# Substitutions in a minibinder against the Rho RNA-binding domain

A strand tyrosine near the N terminus, accompanied by two other tyrosines and several aliphatic side chains, marked the site on the RNA-binding domain of transcription termination factor Rho from Streptobacillus moniliformis. All structures and effects on binding described here were computed by prediction, and none was measured in a laboratory.

Target sequence: LIYSYGELDIINETYGFLRNTPQNIDVYVSNSQIKKFGLRQGDVIVGEVRKPLNDEKNFGLLKLIYVNGEK

Starting minibinder, 92 residues: MSEKAREKIKKALDKIYETLKNDPSISPKVLKEYEELAEKLLNSPLRDAERIALQIFQVVMMPVSEKNPKYVVEQIVEILQLVKEEKEAAAQ

Folding the sequences together gives this model.
């Protein structure tokens, strides 16, 4: 299991990335995850992540554990 | 922060401390950085508590990640959740 955290940076109201992670590798957050959990720009998120697959550059968010958005 | 929440946070911080102290791969420098951040978290205003808890996460997760990080992560997440609950209570 790998854990990470960062600030959510949503791209063009679609998918996003957790930035400034402890591994210094961004974490991909899908559009469906953003909508399912009501995530917003700048939310601090802690979660379980997967390693990049094949030629991917980023971790992928697997399980959301903590969100600190103001709402 | 309520005294009850502070006590629960201290218990979680003590559990992290014991894990780090008993792990021979943890350098004295990392342990000292952790001790300073843990004290800072307990003595800081609520508005700073989340940031300090994430600084603790950053300091400990790289050294611990190759052994048994789940227990340490669970304690940090508990701290984050307690801080969130205190902020919500204060906002009424």
């Amino acid at each position: 299991l790998i854990y990470s955290y960062g600030e959510l940076d949503i791209i063009n109201e679609t998918y996003g990335f957790l930035r400034n992670t402890p591994q210094n590798i961004d974490v991909y957050v899908s559009n469906s995850q953003i909508k399912k959990f009501g995530l917003r720009q700048g939310d601090v998120i802690v979660g379980e992540v997967r390693k990049p697959l094949n030629d991917e550059k980023n971790f992928g968010l697997l399980k959301l554990i903590y969100v600190n958005g103001e709402k | 922060m309520s005294e009850k929440a502070r006590e629960k946070i201290k218990k979680a911080l003590d559990k992290i401390y014991e894990t780090l102290k008993n792990d021979p791969s943890i350098s004295p420098k990392v342990l000292k950085e952790y001790e300073e951040l843990a004290e800072k978290l307990l003595n800081s205003p609520l508005r700073d508590a989340e940031r300090i808890a994430l600084q603790i996460f950053q300091v400990v997760m790289m050294p611990v990640s190759e052994k048994n990080p789940k227990y340490v992560v669970e304690q940090i997440v508990e701290i984050l959740q307690l801080v969130k609950e205190e902020k919500e209570a204060a906002a009424q």

Binder helices 3 and 4 formed the starting interface. Each round modified the running best, initially the starting design, and all substitutions were in the binder.

## Helices 3 and 4 against the tyrosine-bearing strands

Round 1 introduced p.Phe57His in helix 3, where the phenylalanine had rested against target Tyr3 and Tyr5. Relative to the running best, this made a poorer predicted binder, and it was dropped. No reliable pose emerged, but a smaller, more polar ring may have suited the two tyrosines less well.

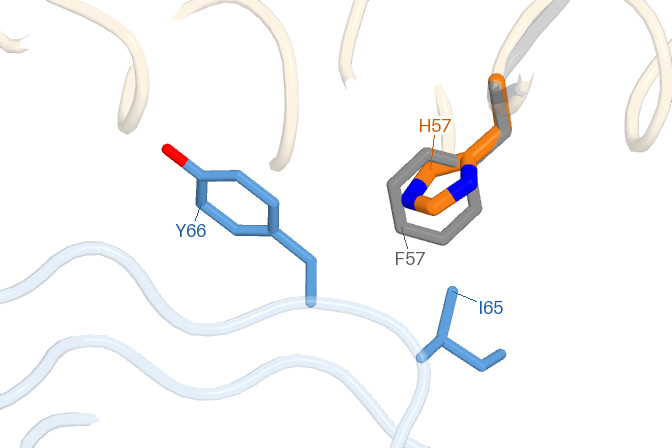
p.Phe57His near target Ile65 and Tyr66, with the old binder laid onto the new pose, the old side chain gray, the new one orange and target residues blue. In every panel, a dashed line is a polar contact in that particular model; the discussion ignores those that don't recur across predictions.

Round 2 tested p.Val73Gln in helix 4, replacing a valine that touched target Tyr3. The predicted interface was about equal to that of the running best, which stayed in place. Gln73 hydrogen-bonded to Tyr3, binder Gln58 bonded to target Tyr5, and binder Met62 met target Tyr3 and Ser4. These gains may have been offset at Tyr5, which lost its bond to the binder's Leu54 backbone and its contact with Phe57.

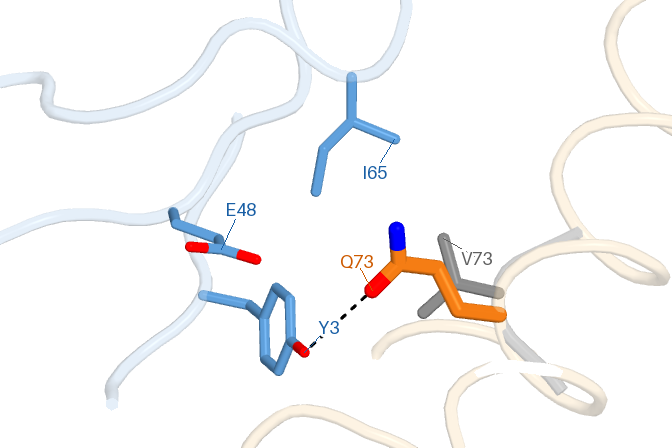
p.Val73Gln with target Tyr3, Glu48 and Ile65, the old binder laid onto the new pose.

Round 3 combined p.Phe57Val + p.Met62Phe, changing the ring beside target Tyr3 and Tyr5 and a loop methionine without a steady partner. With both in place, the binder was predicted to bind worse, and neither was kept. Its placement was uncertain. Valine may have been too short to cover the tyrosines, although the two effects were not separated.

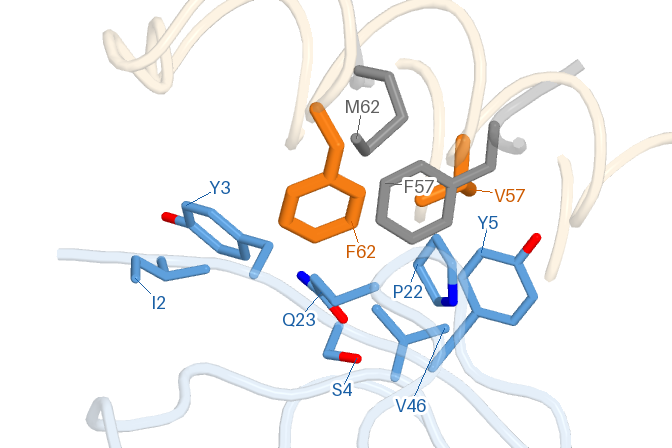
p.Phe57Val + p.Met62Phe with target Tyr3, Tyr5, Pro22 and Gln23.

Round 4 made p.Glu50Phe in helix 3, where the glutamate had hydrogen-bonded to target Tyr66 and Asn68 and leaned on the latter. For this substitution, predicted binding was slightly lower, so glutamate stayed. The pose could not be trusted, but a phenyl ring's inability to make those bonds offered a possible explanation.

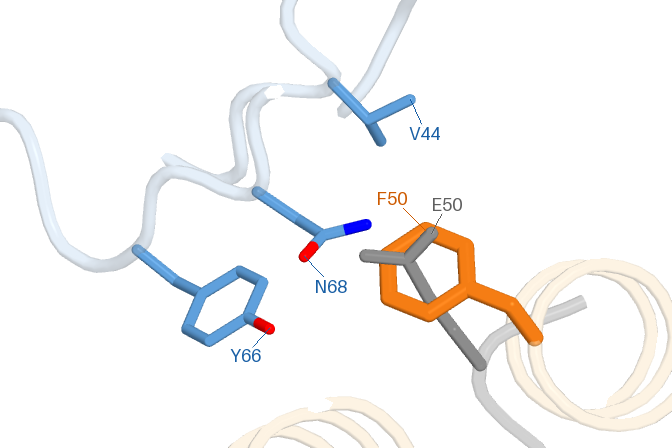
p.Glu50Phe with target Val44, Tyr66 and Asn68.

Round 5 paired p.Leu54Tyr + p.Lys84Ile. Leu54 in helix 3 had lain against target Tyr5 and bonded to it through its own backbone, while Lys84 in helix 4 had bonded to the backbone of target Val67. The pair weakened predicted binding and was discarded. Without a dependable pose, crowding by tyrosine and loss of the lysine's hydrogen bond both remained possible causes.

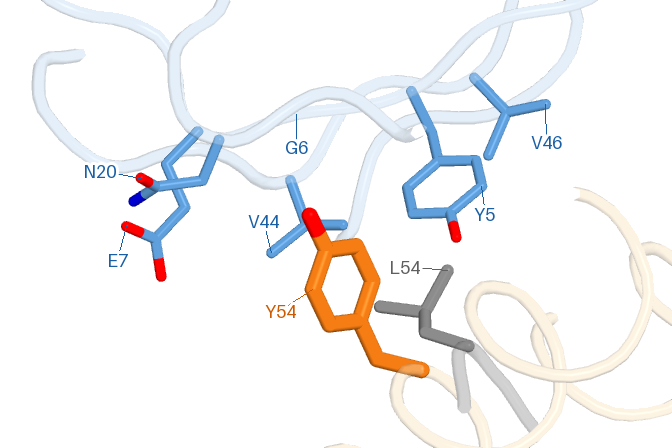
p.Leu54Tyr with target Tyr5, Asn20, Val44 and Val46.

Round 6 applied p.Arg47Lys + p.Val73Phe to a helix 3 arginine with no consistent target contact and the valine beside target Tyr3. As a result, predicted affinity fell, and the running best stood. No well-defined complex was obtained. Phenylalanine may have been too bulky here, but its effect was not isolated.

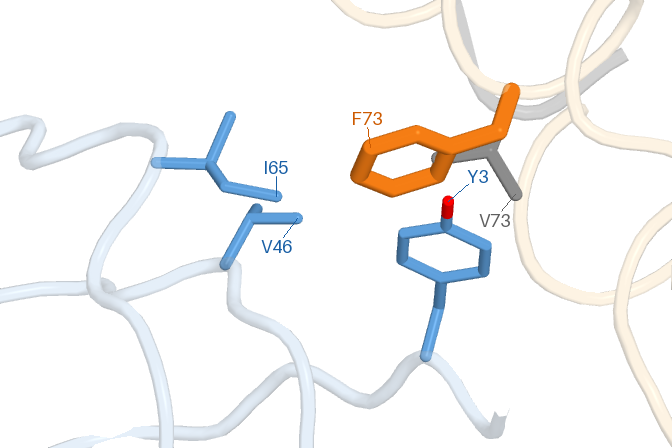
p.Val73Phe with target Tyr3, Val46 and Ile65.

Round 7 replaced the ring against target Tyr3 and Tyr5 through p.Phe57Met. This made a roughly equivalent predicted binder, which was not adopted. Met57 kept Tyr5 and exchanged Tyr3 for target Val46. Binder Leu54 reached target Val44 and the binder's Gln58 backbone bonded to Tyr5, while binder Glu50 approached the like charge of target Glu70. A long nonpolar chain apparently could stand in for the ring.

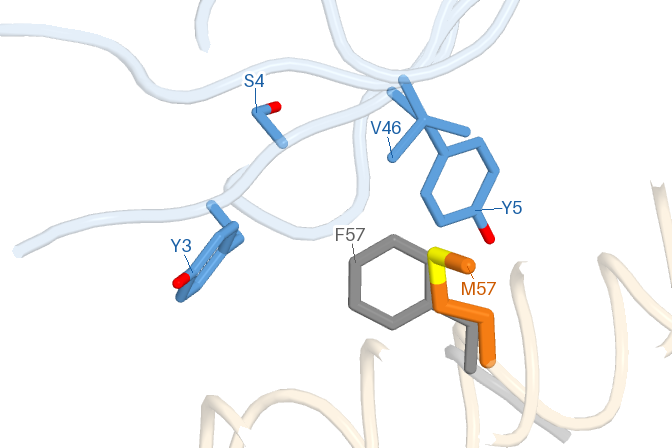
p.Phe57Met with target Tyr3, Ser4, Tyr5 and Val46.

## Helix 4 between target Tyr66 and Tyr3

Round 8 introduced p.Gln81Asn, shortening a side chain that had only grazed target Tyr66. The predicted interface was better than that of the running best, and the substitution was carried forward. Asn81 settled against Tyr66, suggesting that the shorter amide fitted more closely beside the ring in this design.

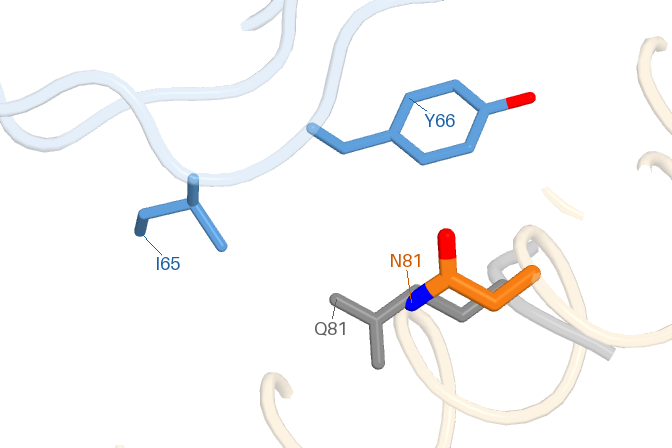
p.Gln81Asn with target Ile65 and Tyr66.

Round 9 tested p.Pro69Gln near the start of helix 4, where proline had made no lasting target contact. With it in place, the binder was predicted to bind far better and became the running best. Gln69 and binder Met61 both gained contact with target Tyr3, and binder Val77 reached target Tyr66. Fuller coverage of these rings probably contributed, and removing proline may also have let the helix adjust.

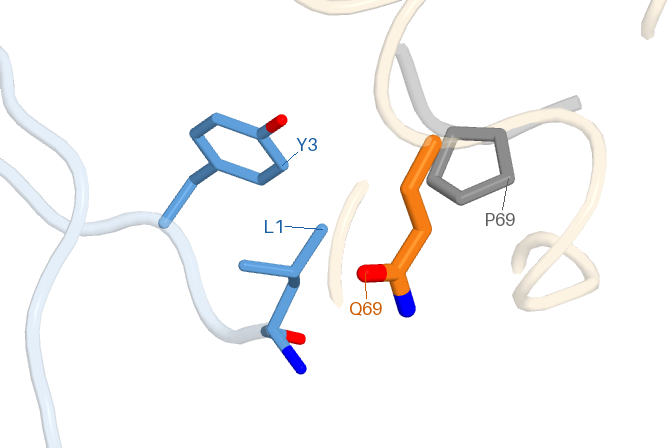
p.Pro69Gln with target Leu1 and Tyr3.

Round 10 restored the original amide through p.Asn81Gln, at a position that by now only brushed target Tyr66. For this reversal, predicted binding was about steady, and Asn81 was retained. Gln81 touched the ring just as lightly, and binder Glu88 came near the similarly charged target Glu70. The advantage of asparagine seemed to have faded once Gln69 was present.

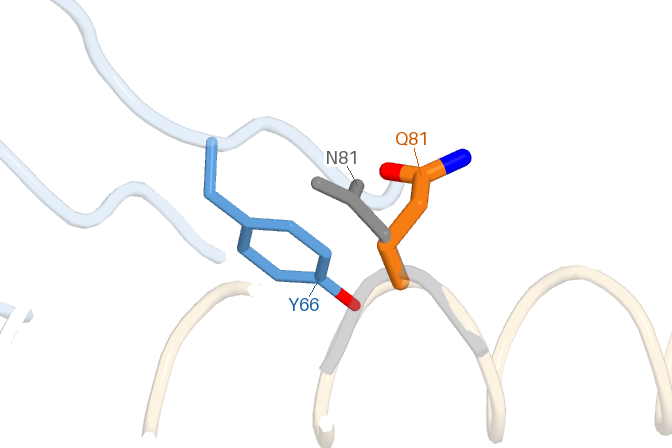
p.Asn81Gln with target Tyr66.

Round 11 combined p.Gln69Tyr + p.Lys84Arg. Gln69 had contacted target Tyr3, while Lys84 had bonded to the target's Val67 backbone and touched Asn68. The pair greatly weakened predicted binding and was rejected. Yet Tyr69 met target Ile2 and Tyr3 and bonded to the latter's backbone, while Arg84 kept the lysine's contacts and added target Tyr66.

In helix 3, Phe57 exchanged target Ser4 and Pro22 for Val46, and Gln58 lost Pro22 as Met61 gained it. The larger side chains may have displaced this helix, although neither could be blamed individually.

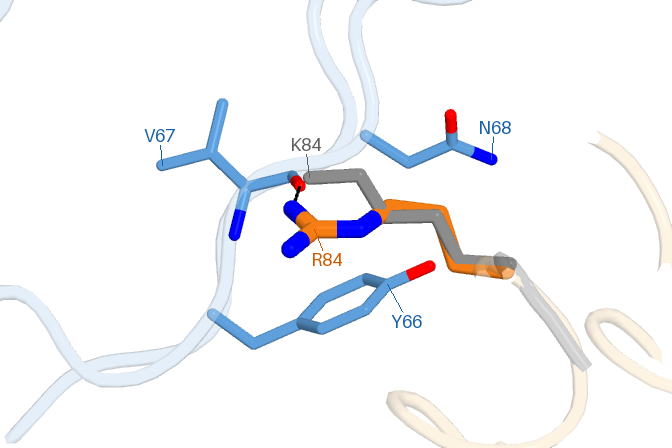
p.Lys84Arg with target Tyr66, Val67 and Asn68.

## Positions facing target Tyr3, Tyr5 and Asn68

Round 12 repeated p.Phe57His, now at a ring spanning target Tyr3, Ser4, Tyr5 and Pro22. As a result, predicted affinity declined, and phenylalanine stayed. His57 touched only the two tyrosines, while binder Glu66 met target Leu1. This supported the inference that the position favored a large nonpolar side chain.

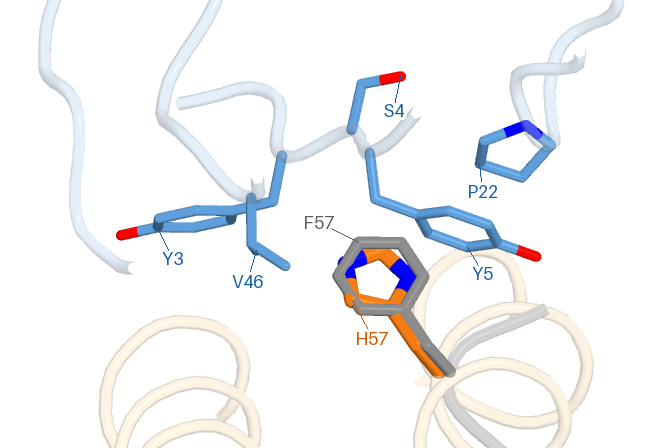
p.Phe57His with target Tyr3, Ser4, Tyr5 and Pro22.

Round 13 made p.Glu50Leu, where glutamate had lain against target Val44 and hydrogen-bonded to Tyr66 and Asn68. Relative to the running best, this made a far poorer predicted binder, which was set aside. Leu50 merely skimmed target Tyr66, Asn68 and Glu70. Binder Leu54 also lost its backbone bond to target Tyr5, and binder Gln58 left target Pro22. As with phenylalanine, whose penalty in the starting design was slight, a nonpolar group apparently could not replace the carboxylate's bonds.

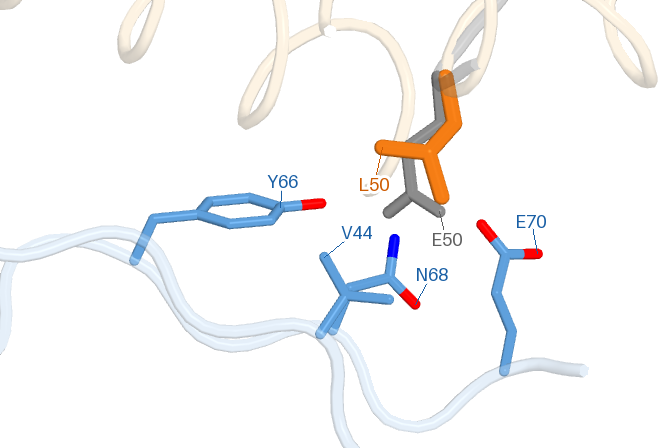
p.Glu50Leu with target Val44, Tyr66, Asn68 and Glu70.

Round 14 revisited p.Val73Gln, with the valine still against target Tyr3. The predicted interface was far worse than that of the running best, so valine remained. Gln73 touched target Tyr3 and Ile65 without the hydrogen bond of round 2, and binder Val77 lost Ile65. Binder Phe57 shifted from target Ser4 and Pro22 to Val46, binder Gln58 met target Tyr5, and binder Glu50 neared target Glu70. Glutamine, tolerated earlier, may have disturbed the more extensive packing of this design.

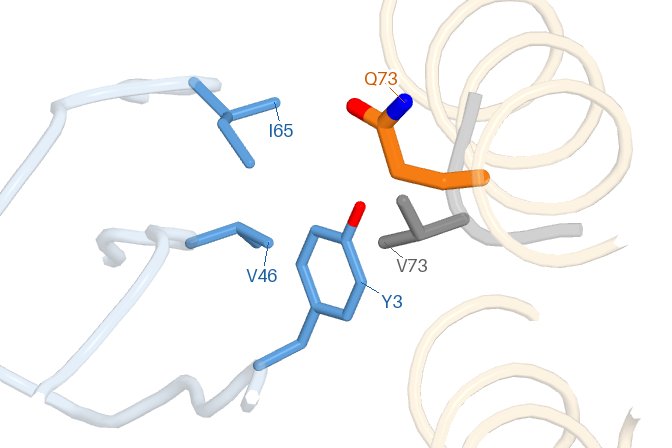
p.Val73Gln with target Tyr3, Val46 and Ile65.

## The periphery and the target's Pro22 loop

Round 15 applied p.Val59Ala + p.Lys67Glu in helices 3 and 4, where neither residue had steadily engaged the target. With both in place, the binder was expected to bind about the same, and they were not kept. Neither new residue found a regular partner. Binder Met62 reached target Pro22 and binder Lys84 bonded to the backbone of target Gly69, perhaps balancing loss of the bond from the binder's Leu54 backbone to target Tyr5.

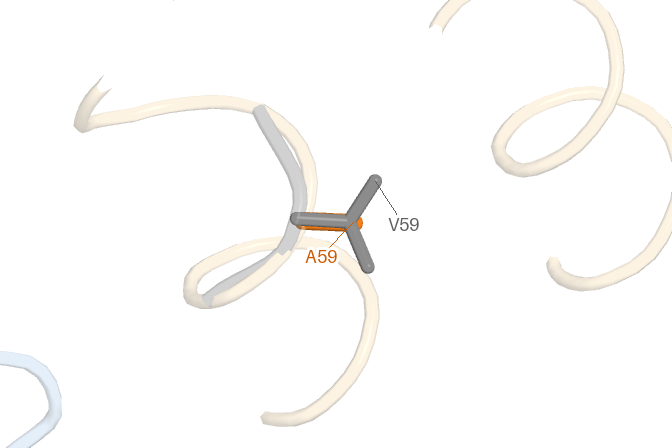
p.Val59Ala, with no target residue close enough to be drawn.

Round 16 paired p.Ser44Ala + p.Gln58Lys, changing a loop serine without stable target contact and the helix 3 glutamine against target Pro22. The pair strengthened predicted binding and was adopted. Ala44 likewise lacked a partner and Lys58 still rested on Pro22, so the contacts did not explain the gain, and neither substitution could be credited alone.

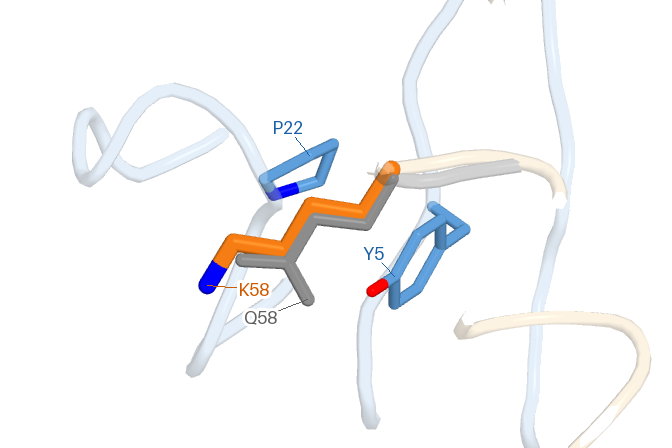
p.Gln58Lys with target Tyr5 and Pro22.

## The whole interface

The overall best design carried p.Ser44Ala + p.Gln58Lys + p.Pro69Gln + p.Gln81Asn. It had a confidently modelled interface and was predicted to bind far better than the starting design.

Final sequence: MSEKAREKIKKALDKIYETLKNDPSISPKVLKEYEELAEKLLNAPLRDAERIALQIFKVVMMPVSEKNQKYVVEQIVEILNLVKEEKEAAAQ

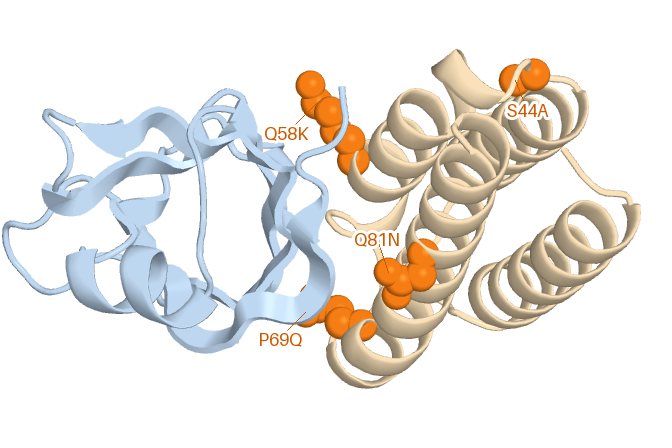
The final complex, with the target pale blue, the binder pale orange and side chains that differ from the start as orange spheres.

The predictions favored a binder that covered the target's three strand tyrosines with mostly nonpolar side chains. Binder Phe57 spanned target Tyr3, Ser4, Tyr5 and Pro22, with Leu54 also on Tyr5. Position 57 preferred a large hydrophobic residue, methionine being tolerated in the starting design. Binder Met61, Gln69 and a compact Val73 surrounded Tyr3, and glutamine in place of Pro69 gave the largest predicted gain. Binder Val77, Leu80 and Asn81 covered target Tyr66, although either amide served at position 81 once Gln69 was present.

Among polar contacts, the predictions favored binder Glu50 bonding to target Tyr66 and Asn68. Binder Lys84 bonded to the target's Val67 backbone but was changed only in pairs, and binder Lys58, beside target Pro22, was tested only together with Ala44.

The predictions argued against histidine at position 57, nonpolar residues at 50, and glutamine at 73 once Gln69 and Asn81 were present. Less certainly, because each came with a second substitution, they disfavored valine at 57, aromatic residues at 54, 62, 69 or 73, and isoleucine or arginine at 84.